Design review of a minibinder against a Parasphingopyxis DUF3617 family protein

The target is a DUF3617 family protein from Parasphingopyxis, with the sequence: MTKHNMLGAPLGFAMLAGCSGGVSETMQPGQWEMTLNVTEATAPGLSDEMSADLVAELNRELAMDPVCVTQADSENPAPRLFLPAEAEGECDFAGSTVEAGMISISGSCGDGGVLTIEGAYGGTTMEAVLEARIEDGSEMLEFTAEMNGERTGACTG

The starting binder has the sequence: QVEEEFRKFLSFFKKFLGSSGSKFLARILYRVAGRIFYREFRREVPKAGPDEQEKIRRRFERMMREFEELFEEVRRR

Computed backbone of the complex, before any changes:
């Protein structure tokens, strides 16, 4: 019964006591900047030694442009907010959900291609894990990235 | 040998393009693998004898052109 013994920040407790407008589960409209950090990668034809090079080169190539989150996007968020613009129309995301502070994106990208993004968002930040996988028989290409996002201000354009 | 590794990757890439059609993933894989295999090839050629270096270079250049042609077909879709 006594499981709540180490709260270092009493301010969080004060938030529970007085705040009714805690919509931390809703992205604030504005410009959001997402970053990816690839942590693991493998591919057919690449040795374990080359896997570190694959990670480094993927990090050079996987940059996301800032996205403008509109009021409509805030009220009805969609997977496209967390995807490179070029990728949205190339995979089927029909089973994905983005709601209530939760990100559960699953894309089927042709035979054997899968893209997933799992994580959470709040009013001004988001964090998730991106996994991409392509299988063909016993051959597999895959990578995993940490995704972090932050609202940086009003949309610039 | 890097040549055989590249052939394995090209076989996989060709199948991926035939089934997937993802232009974004194809672009990323083309750039990333291209740089990796160029780097590995440049490391391996000097290890061969003088008579073999030019033959290896020509075979690698043909594989790189095949790789580029596969990617260019995707771009035109």
């Amino acid at each position: 019964m006594t499981k709540h013994n180490m709260l270092g920040a009493p301010l969080g407790f004060a938030m529970l006591a007085g705040c009714s407008g805690g919509v931390s589960e809703t992205m604030q409209p504005g410009q959001w900047e997402m970053t990816l950090n690839v942590t693991e990668a493998t591919a057919p034809g690449l040795s374990d030694e080359m896997s570190a090079d694959l990670v480094a080169e993927l990090n050079r190539e996987l940059a996301m442009d800032p996205v403008c989150v509109t009021q409509a996007d805030s009220e009805n968020p969609a997977p496209r907010l967390f995807l490179p613009a070029e990728a949205e129309g190339e995979c089927d995301f029909a089973g994905s959900t983005v709601e209530a502070g939760m990100i559960s994106i699953s894309g089927s990208c042709g035979d054997g291609g899968v893209l997933t993004i799992e994580g959470a968002y709040g009013g001004t930040t988001m964090e998730a894990v991106l996994e991409a996988r392509i299988e063909d028989g016993s051959e597999m290409l895959e990578f995993t990235a940490e995704m972090n996002g932050e609202r940086t201000g009003a949309c610039t354009g | 040998q890097v040549e055989e590794e590249f052939r394995k990757f090209l076989s996989f890439f060709k199948k991926f393009l035939g089934s997937s059609g993802s232009k974004f993933l194809a672009r990323i894989l083309y750039r990333v693998a291209g740089r990796i295999f160029y780097r590995e090839f440049r490391r391996e050629v000097p290890k061969a004898g003088p008579d073999e270096q030019e033959k290896i270079r020509r075979r690698f250049e043909r594989m790189m052109r095949e790789f580029e042609e596969l990617f260019e077909e995707v771009r035109r879709r």

All structures and binding effects described here are computed predictions, not laboratory measurements.

The first mutant changes the starting binder's phenylalanine 6 to glutamine and arginine 31 to lysine. Phe6 has no steady target contact, while Arg31 forms a salt bridge with target Glu61. Scoring the pair suggests much poorer binding. Lys31 keeps the bridge, so the likelier cause is the loss of Phe6, whose ring may support the binder's own fold.

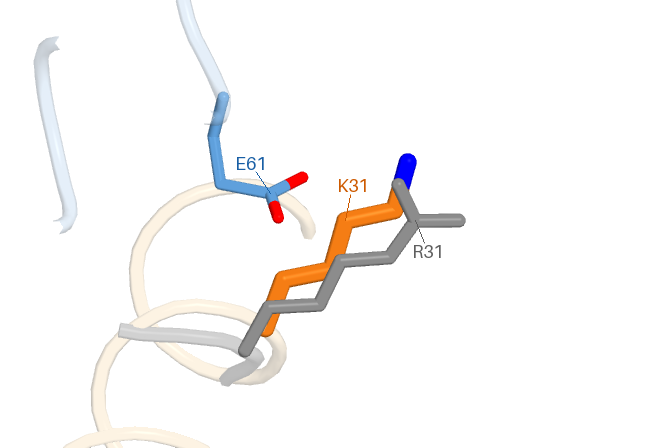
Arginine 31 to lysine is shown beside target Glu61, with the old side chain gray, the new one orange and the target blue. Here and below, any dashes link polar atoms that lie close in one sampled model; a bond that most other predictions lack is treated as absent in the text.

The next mutant changes isoleucine 36 to valine and lysine 47 to arginine. Ile36 rests against target Asp53, Leu54 and Glu57, while Lys47 makes no lasting contact. The substitutions greatly reduce predicted affinity. The model cannot place this binder reliably, so there are no contacts to explain the loss.

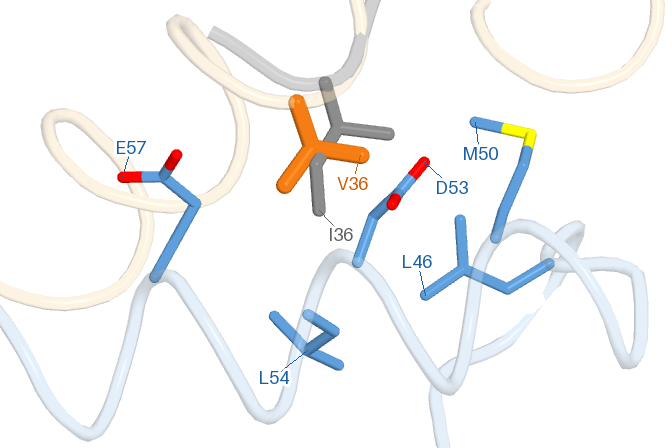
Isoleucine 36 to valine is shown with target Leu46, Met50, Asp53, Leu54 and Glu57.

Phenylalanine 12 to isoleucine is paired with glycine 18 to leucine, both in the binder's first helix. Phe12 sits among target Pro44, Ile134, Asp136 and Leu141, while Gly18 has no steady partner. The pair may render the binder far less potent in the model than the starting design, still the current lead. Of those contacts Ile12 keeps only Pro44, suggesting that a smaller, branched side chain cannot span the site as the ring does.

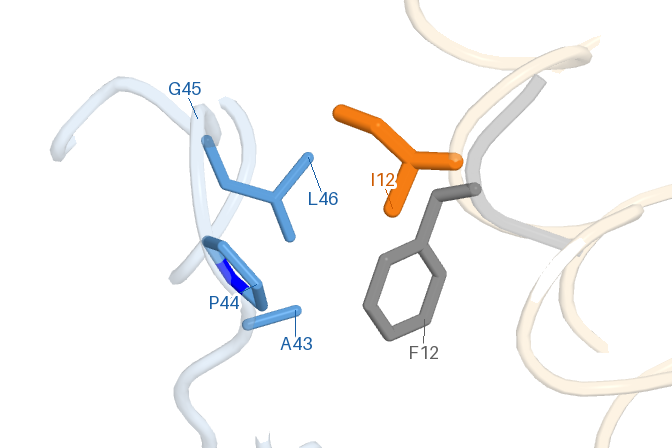
Phenylalanine 12 to isoleucine is shown with target Ala43, Pro44, Gly45 and Leu46, the old binder overlaid on the new pose.

Phenylalanine 12 to isoleucine next comes with serine 19 to glycine. Phe12 spans the site just described, and Ser19, in the binder's loop, touches target Asp111. Scoring this mutant suggests much poorer binding. Ile12 again reaches only target Pro44, and Gly19 merely grazes Asp111. The repeated loss of contacts points to position 12.

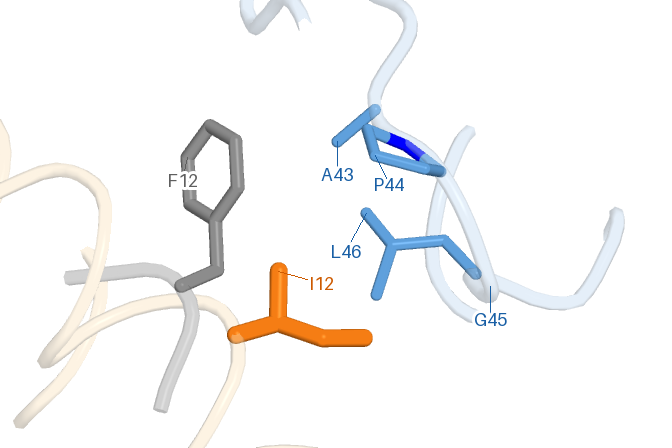
Phenylalanine 12 to isoleucine appears near target Ala43, Pro44, Gly45 and Leu46, the old binder superposed on the new pose.

Serine 19 to glycine is then combined with phenylalanine 24 to tyrosine. Ser19 touches target Asp111, while Phe24, early in the second helix, lies against target Pro84, Glu86 and Ala87 and makes a backbone hydrogen bond to Glu90. The substitutions enhance predicted affinity, and this mutant becomes the current lead. Tyr24 keeps the same partners and Gly19 only brushes Asp111, so the contacts do not explain the gain. A hydroxyl may suit this acidic patch, or glycine may ease the loop's turn.

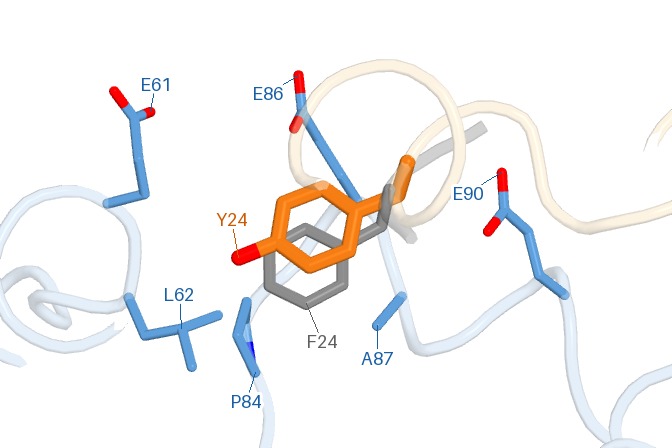
Phenylalanine 24 to tyrosine is shown with target Glu61, Leu62, Pro84, Glu86, Ala87 and Glu90.

On that background, the next changes are serine 20 to asparagine and isoleucine 36 to valine. Ser20 grazes target Asp111, and Ile36 here contacts target Met50, Asp53, Leu54 and Glu57. The binder is predicted to be far less potent than the current lead. Asn20 only skims target Gly110 and Asp111, while Val36 loses Met50 and Leu54. Being a carbon shorter, valine may fit this hydrophobic stretch less well.

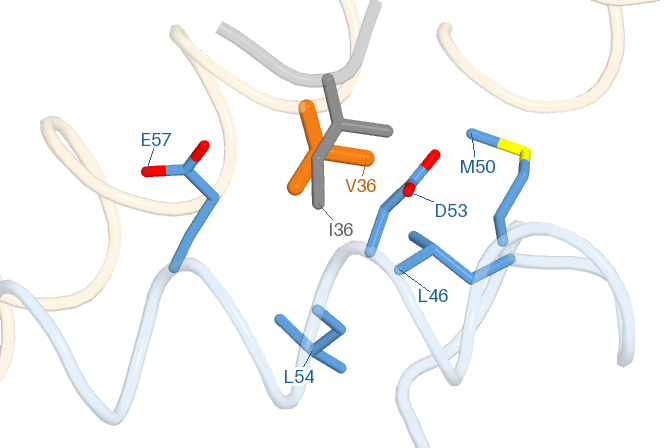
Isoleucine 36 to valine appears beside target Leu46, Met50, Asp53, Leu54 and Glu57.

Another mutant changes phenylalanine 12 to isoleucine and phenylalanine 16 to leucine. Both rings touch target Ile134, and Phe12 also meets Pro44, Asp136, Glu139 and Leu141. Scoring the changes suggests much poorer binding. Ile12 shifts to target Leu46, while Leu16 meets target Ile134, Glu135, Glu139, Met140 and Leu141. The first helix seems to settle differently, and its new contacts apparently cannot replace those of Phe12.

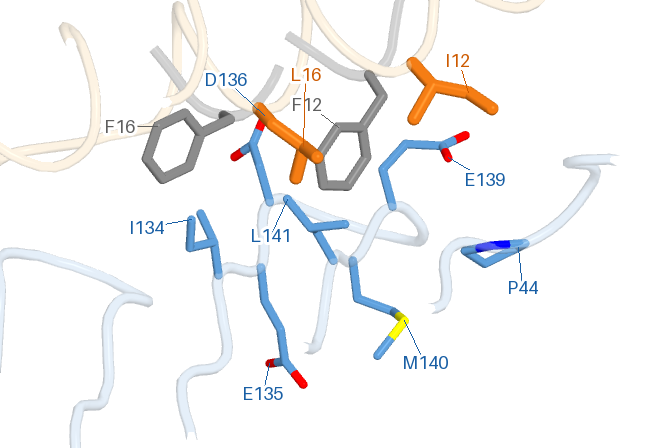
Phenylalanine 12 to isoleucine and phenylalanine 16 to leucine are shown with target Pro44, Ile134, Glu135, Asp136, Glu139, Met140 and Leu141, the old binder overlaid on the new pose.

Phenylalanine 6 to glutamine and arginine 31 to lysine are now made in the current lead, where Phe6 has no steady target partner and Arg31 pairs with target Glu61. The substitutions sharply reduce computed affinity. Gln6 grazes target Met50 and Lys31 keeps the salt bridge, but binder Ile28 and Ile36 lose target Leu62 and Glu57, respectively. Such distant effects would fit a structural role for Phe6.

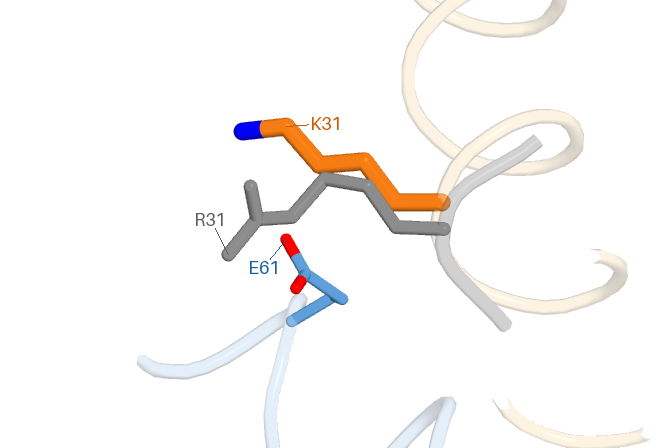
Arginine 31 to lysine appears next to target Glu61.

Phenylalanine 16 to leucine is tried with serine 20 to asparagine. Phe16 leans on target Ile134, and Ser20 lightly touches target Asp111. The model suggests a less potent binder than the current lead. Leu16 retains Ile134, Asn20 skims target Gly110 and Asp111, and binder Lys8 loses target Pro44. These small shifts do not show which change is responsible.

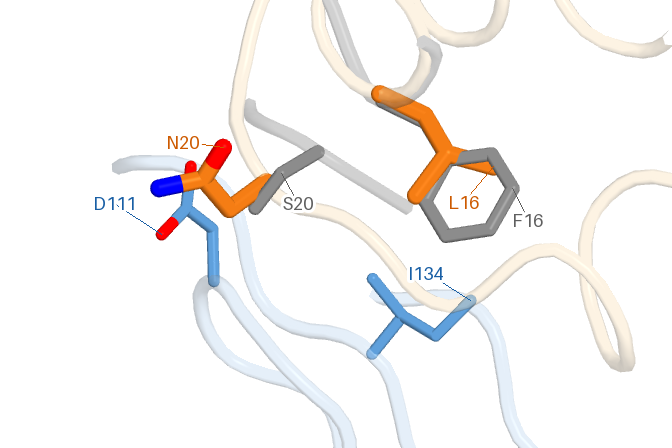
Phenylalanine 16 to leucine and serine 20 to asparagine are shown with target Asp111 and Ile134.

Lysine 23 to proline accompanies isoleucine 36 to valine. Lys23 makes a backbone hydrogen bond to target Glu90, and Ile36 lies along target Met50, Asp53, Leu54 and Glu57. Scoring the pair suggests much poorer binding. Val36 keeps those partners this time. Pro23 touches Glu90 without the hydrogen bond, and binder Arg27 loses its salt bridge to target Glu86. Proline has no amide hydrogen to donate, a plausible cost, though valine may also contribute.

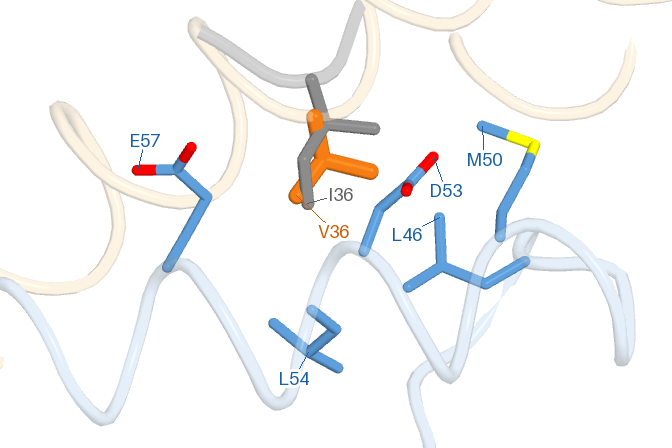
Isoleucine 36 to valine is drawn with target Leu46, Met50, Asp53, Leu54 and Glu57.

The following mutant changes glycine 19 to asparagine and lysine 23 to tyrosine. Gly19 brushes target Asp111, and the Lys23 backbone bonds to target Glu90. The substitutions are roughly neutral for predicted affinity and are not carried forward. Asn19 only grazes target Asp111 and Asp136, while Tyr23 preserves the hydrogen bond. The backbone at position 23 thus seems to matter more than its charge.

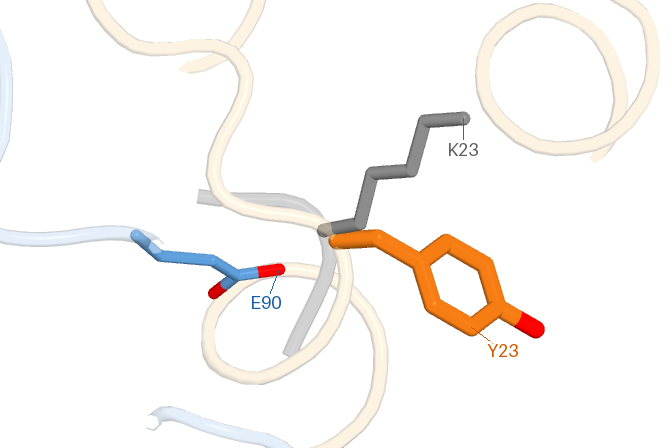
Lysine 23 to tyrosine is shown beside target Glu90.

Phenylalanine 16 to leucine is next paired with arginine 31 to lysine. Phe16 touches target Ile134, and Arg31 bridges to target Glu61. The binder is predicted to be more potent, and this mutant becomes the current lead. Both new residues keep those interactions, leaving the gain unexplained by contacts and attributable to neither alone. The result does suggest that earlier losses involving these changes owed more to their companions at positions 6, 12 and 20.

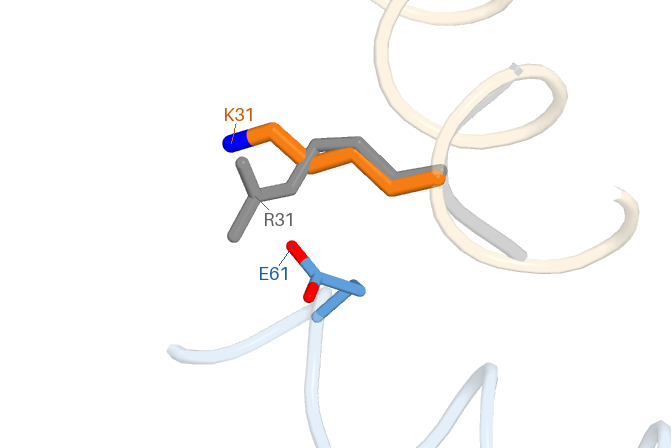
Arginine 31 to lysine is drawn with target Glu61.

From there, the changes are glycine 21 to glutamine and valine 32 to lysine. Gly21 skims target Gly110 and Asp111, while Val32 nestles against target Glu57, Leu58 and Glu61. Scoring this mutant suggests much poorer binding. No dependable bound arrangement emerges, so any explanation is tentative. Despite the nearby glutamates, a long, charged lysine may fit badly against Leu58, or the binder's loop may need Gly21.

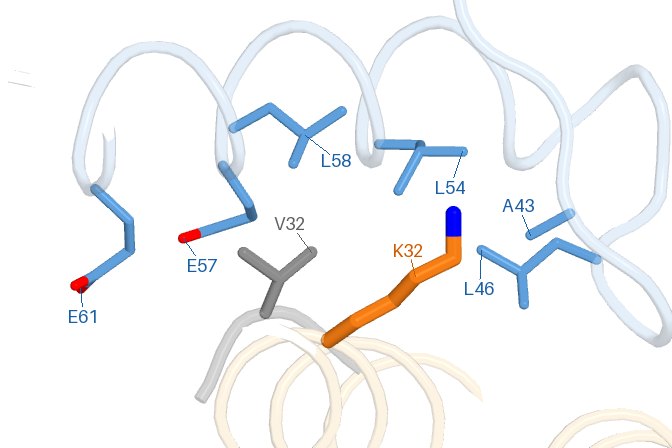
Valine 32 to lysine is shown with target Ala43, Leu46, Leu54, Glu57, Leu58 and Glu61, the mutant overlaid on the earlier design's pose.

Phenylalanine 6 to glutamine is combined with serine 20 to asparagine. Phe6 makes no lasting target contact, and Ser20 grazes target Gly110 and Asp111. The substitutions greatly reduce modelled affinity. Gln6 gains no steady partner and Asn20 just brushes Asp111, while binder Glu5 and Phe12 lose target Met50 and Ile134, respectively. Every mutant carrying Gln6 fares much worse, consistent with Phe6 helping to position the first helix.

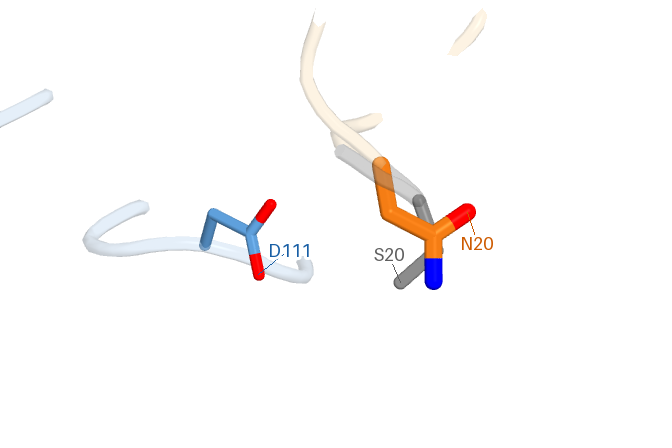
Serine 20 to asparagine is shown beside target Asp111.

Phenylalanine 12 to isoleucine is joined by isoleucine 36 to valine. Phe12 links target Pro44 with Ile134, Asp136, Glu139 and Leu141, while Ile36 covers target Met50, Asp53, Leu54 and Glu57. The binder is expected to be far less potent than the current lead. Ile12 touches only target Leu46 and Glu139, Val36 loses Met50, and binder Lys15 loses its salt bridge to Asp136. New bridges from binder Arg39 and Arg43 to target Asp53 apparently cannot offset the lost packing.

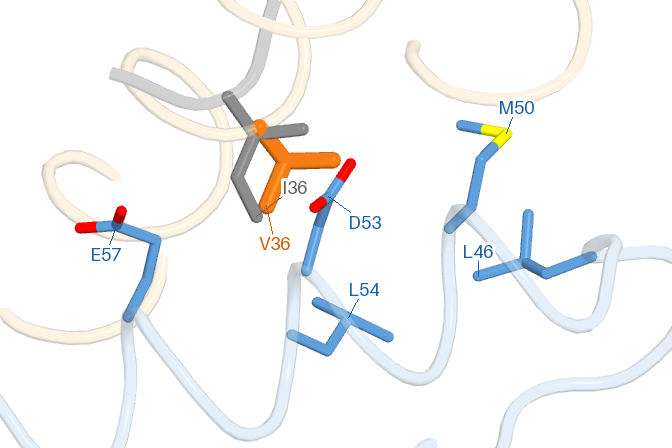
Isoleucine 36 to valine appears among target Leu46, Met50, Asp53, Leu54 and Glu57.

Serine 20 to asparagine is tried with phenylalanine 41 to leucine. Ser20 lightly touches target Gly110 and Asp111, and Phe41 has no steady target contact. Scoring the pair suggests much poorer binding. Asn20 and Leu41 show the same contact pattern, which offers no direct explanation. Phe41 may brace the binder's core, and asparagine may distort the loop, as every mutant with Asn20 falls behind.

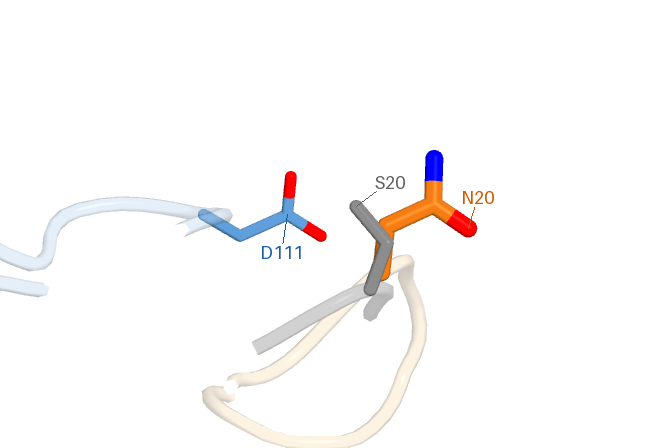
Serine 20 to asparagine is drawn with target Asp111.

Lysine 23 to proline is paired with leucine 25 to valine. The Lys23 backbone bonds to target Glu90, and Leu25 rests on target Ile134. The substitutions strongly reduce predicted affinity. Pro23 and Val25 scarcely reach those partners. The missing amide hydrogen and the shorter side chain could each loosen the start of the second helix.

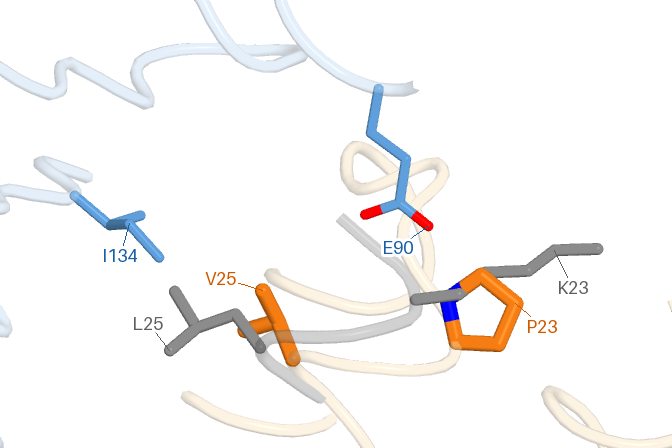
Leucine 25 to valine and lysine 23 to proline are shown with target Glu90 and Ile134.

The best design overall carries phenylalanine 16 to leucine, serine 19 to glycine, phenylalanine 24 to tyrosine and arginine 31 to lysine. It is predicted to bind far better than the starting binder, with a confidently modelled interface. Its sequence is: QVEEEFRKFLSFFKKLLGGSGSKYLARILYKVAGRIFYREFRREVPKAGPDEQEKIRRRFERMMREFEELFEEVRRR

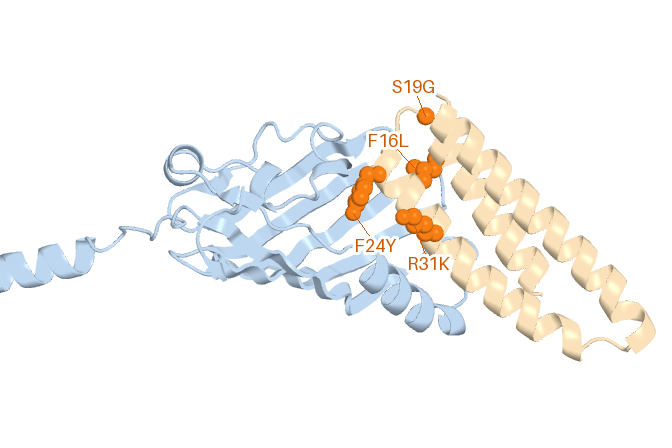
The whole final complex shows the target in pale blue and the binder in pale orange, with side chains that differ from the start as orange spheres.

The predictions favor hydrophobic packing bordered by positive charge. Binder position 12 appears to need a large ring such as phenylalanine, reaching from target Pro44 to Ile134 and Leu141, with leucines at binder positions 16 and 25 also meeting Ile134. Along the target helix from Met50 to Glu61, the favored binder has a compact valine at 32 and isoleucine at 36. Its Tyr24 lies against target Pro84, Glu86 and Ala87, and its backbone at 23 and 24 bonds to target Glu90. Binder Lys15, Arg27, Lys31, Arg35 and Arg39 complement the target's acidic Asp136, Glu86, Glu61 and Glu57.

The predictions disfavor smaller side chains at binder positions 12 and 36, proline at 23, asparagine at 20 and glutamine in place of Phe6, even though that ring makes no steady target contact. Single mutants also caution against Gln21, Val25, Lys32 and Leu41 in the binder. Because all changes come in pairs, each of these preferences is an inference, firmest where it recurs with different partners.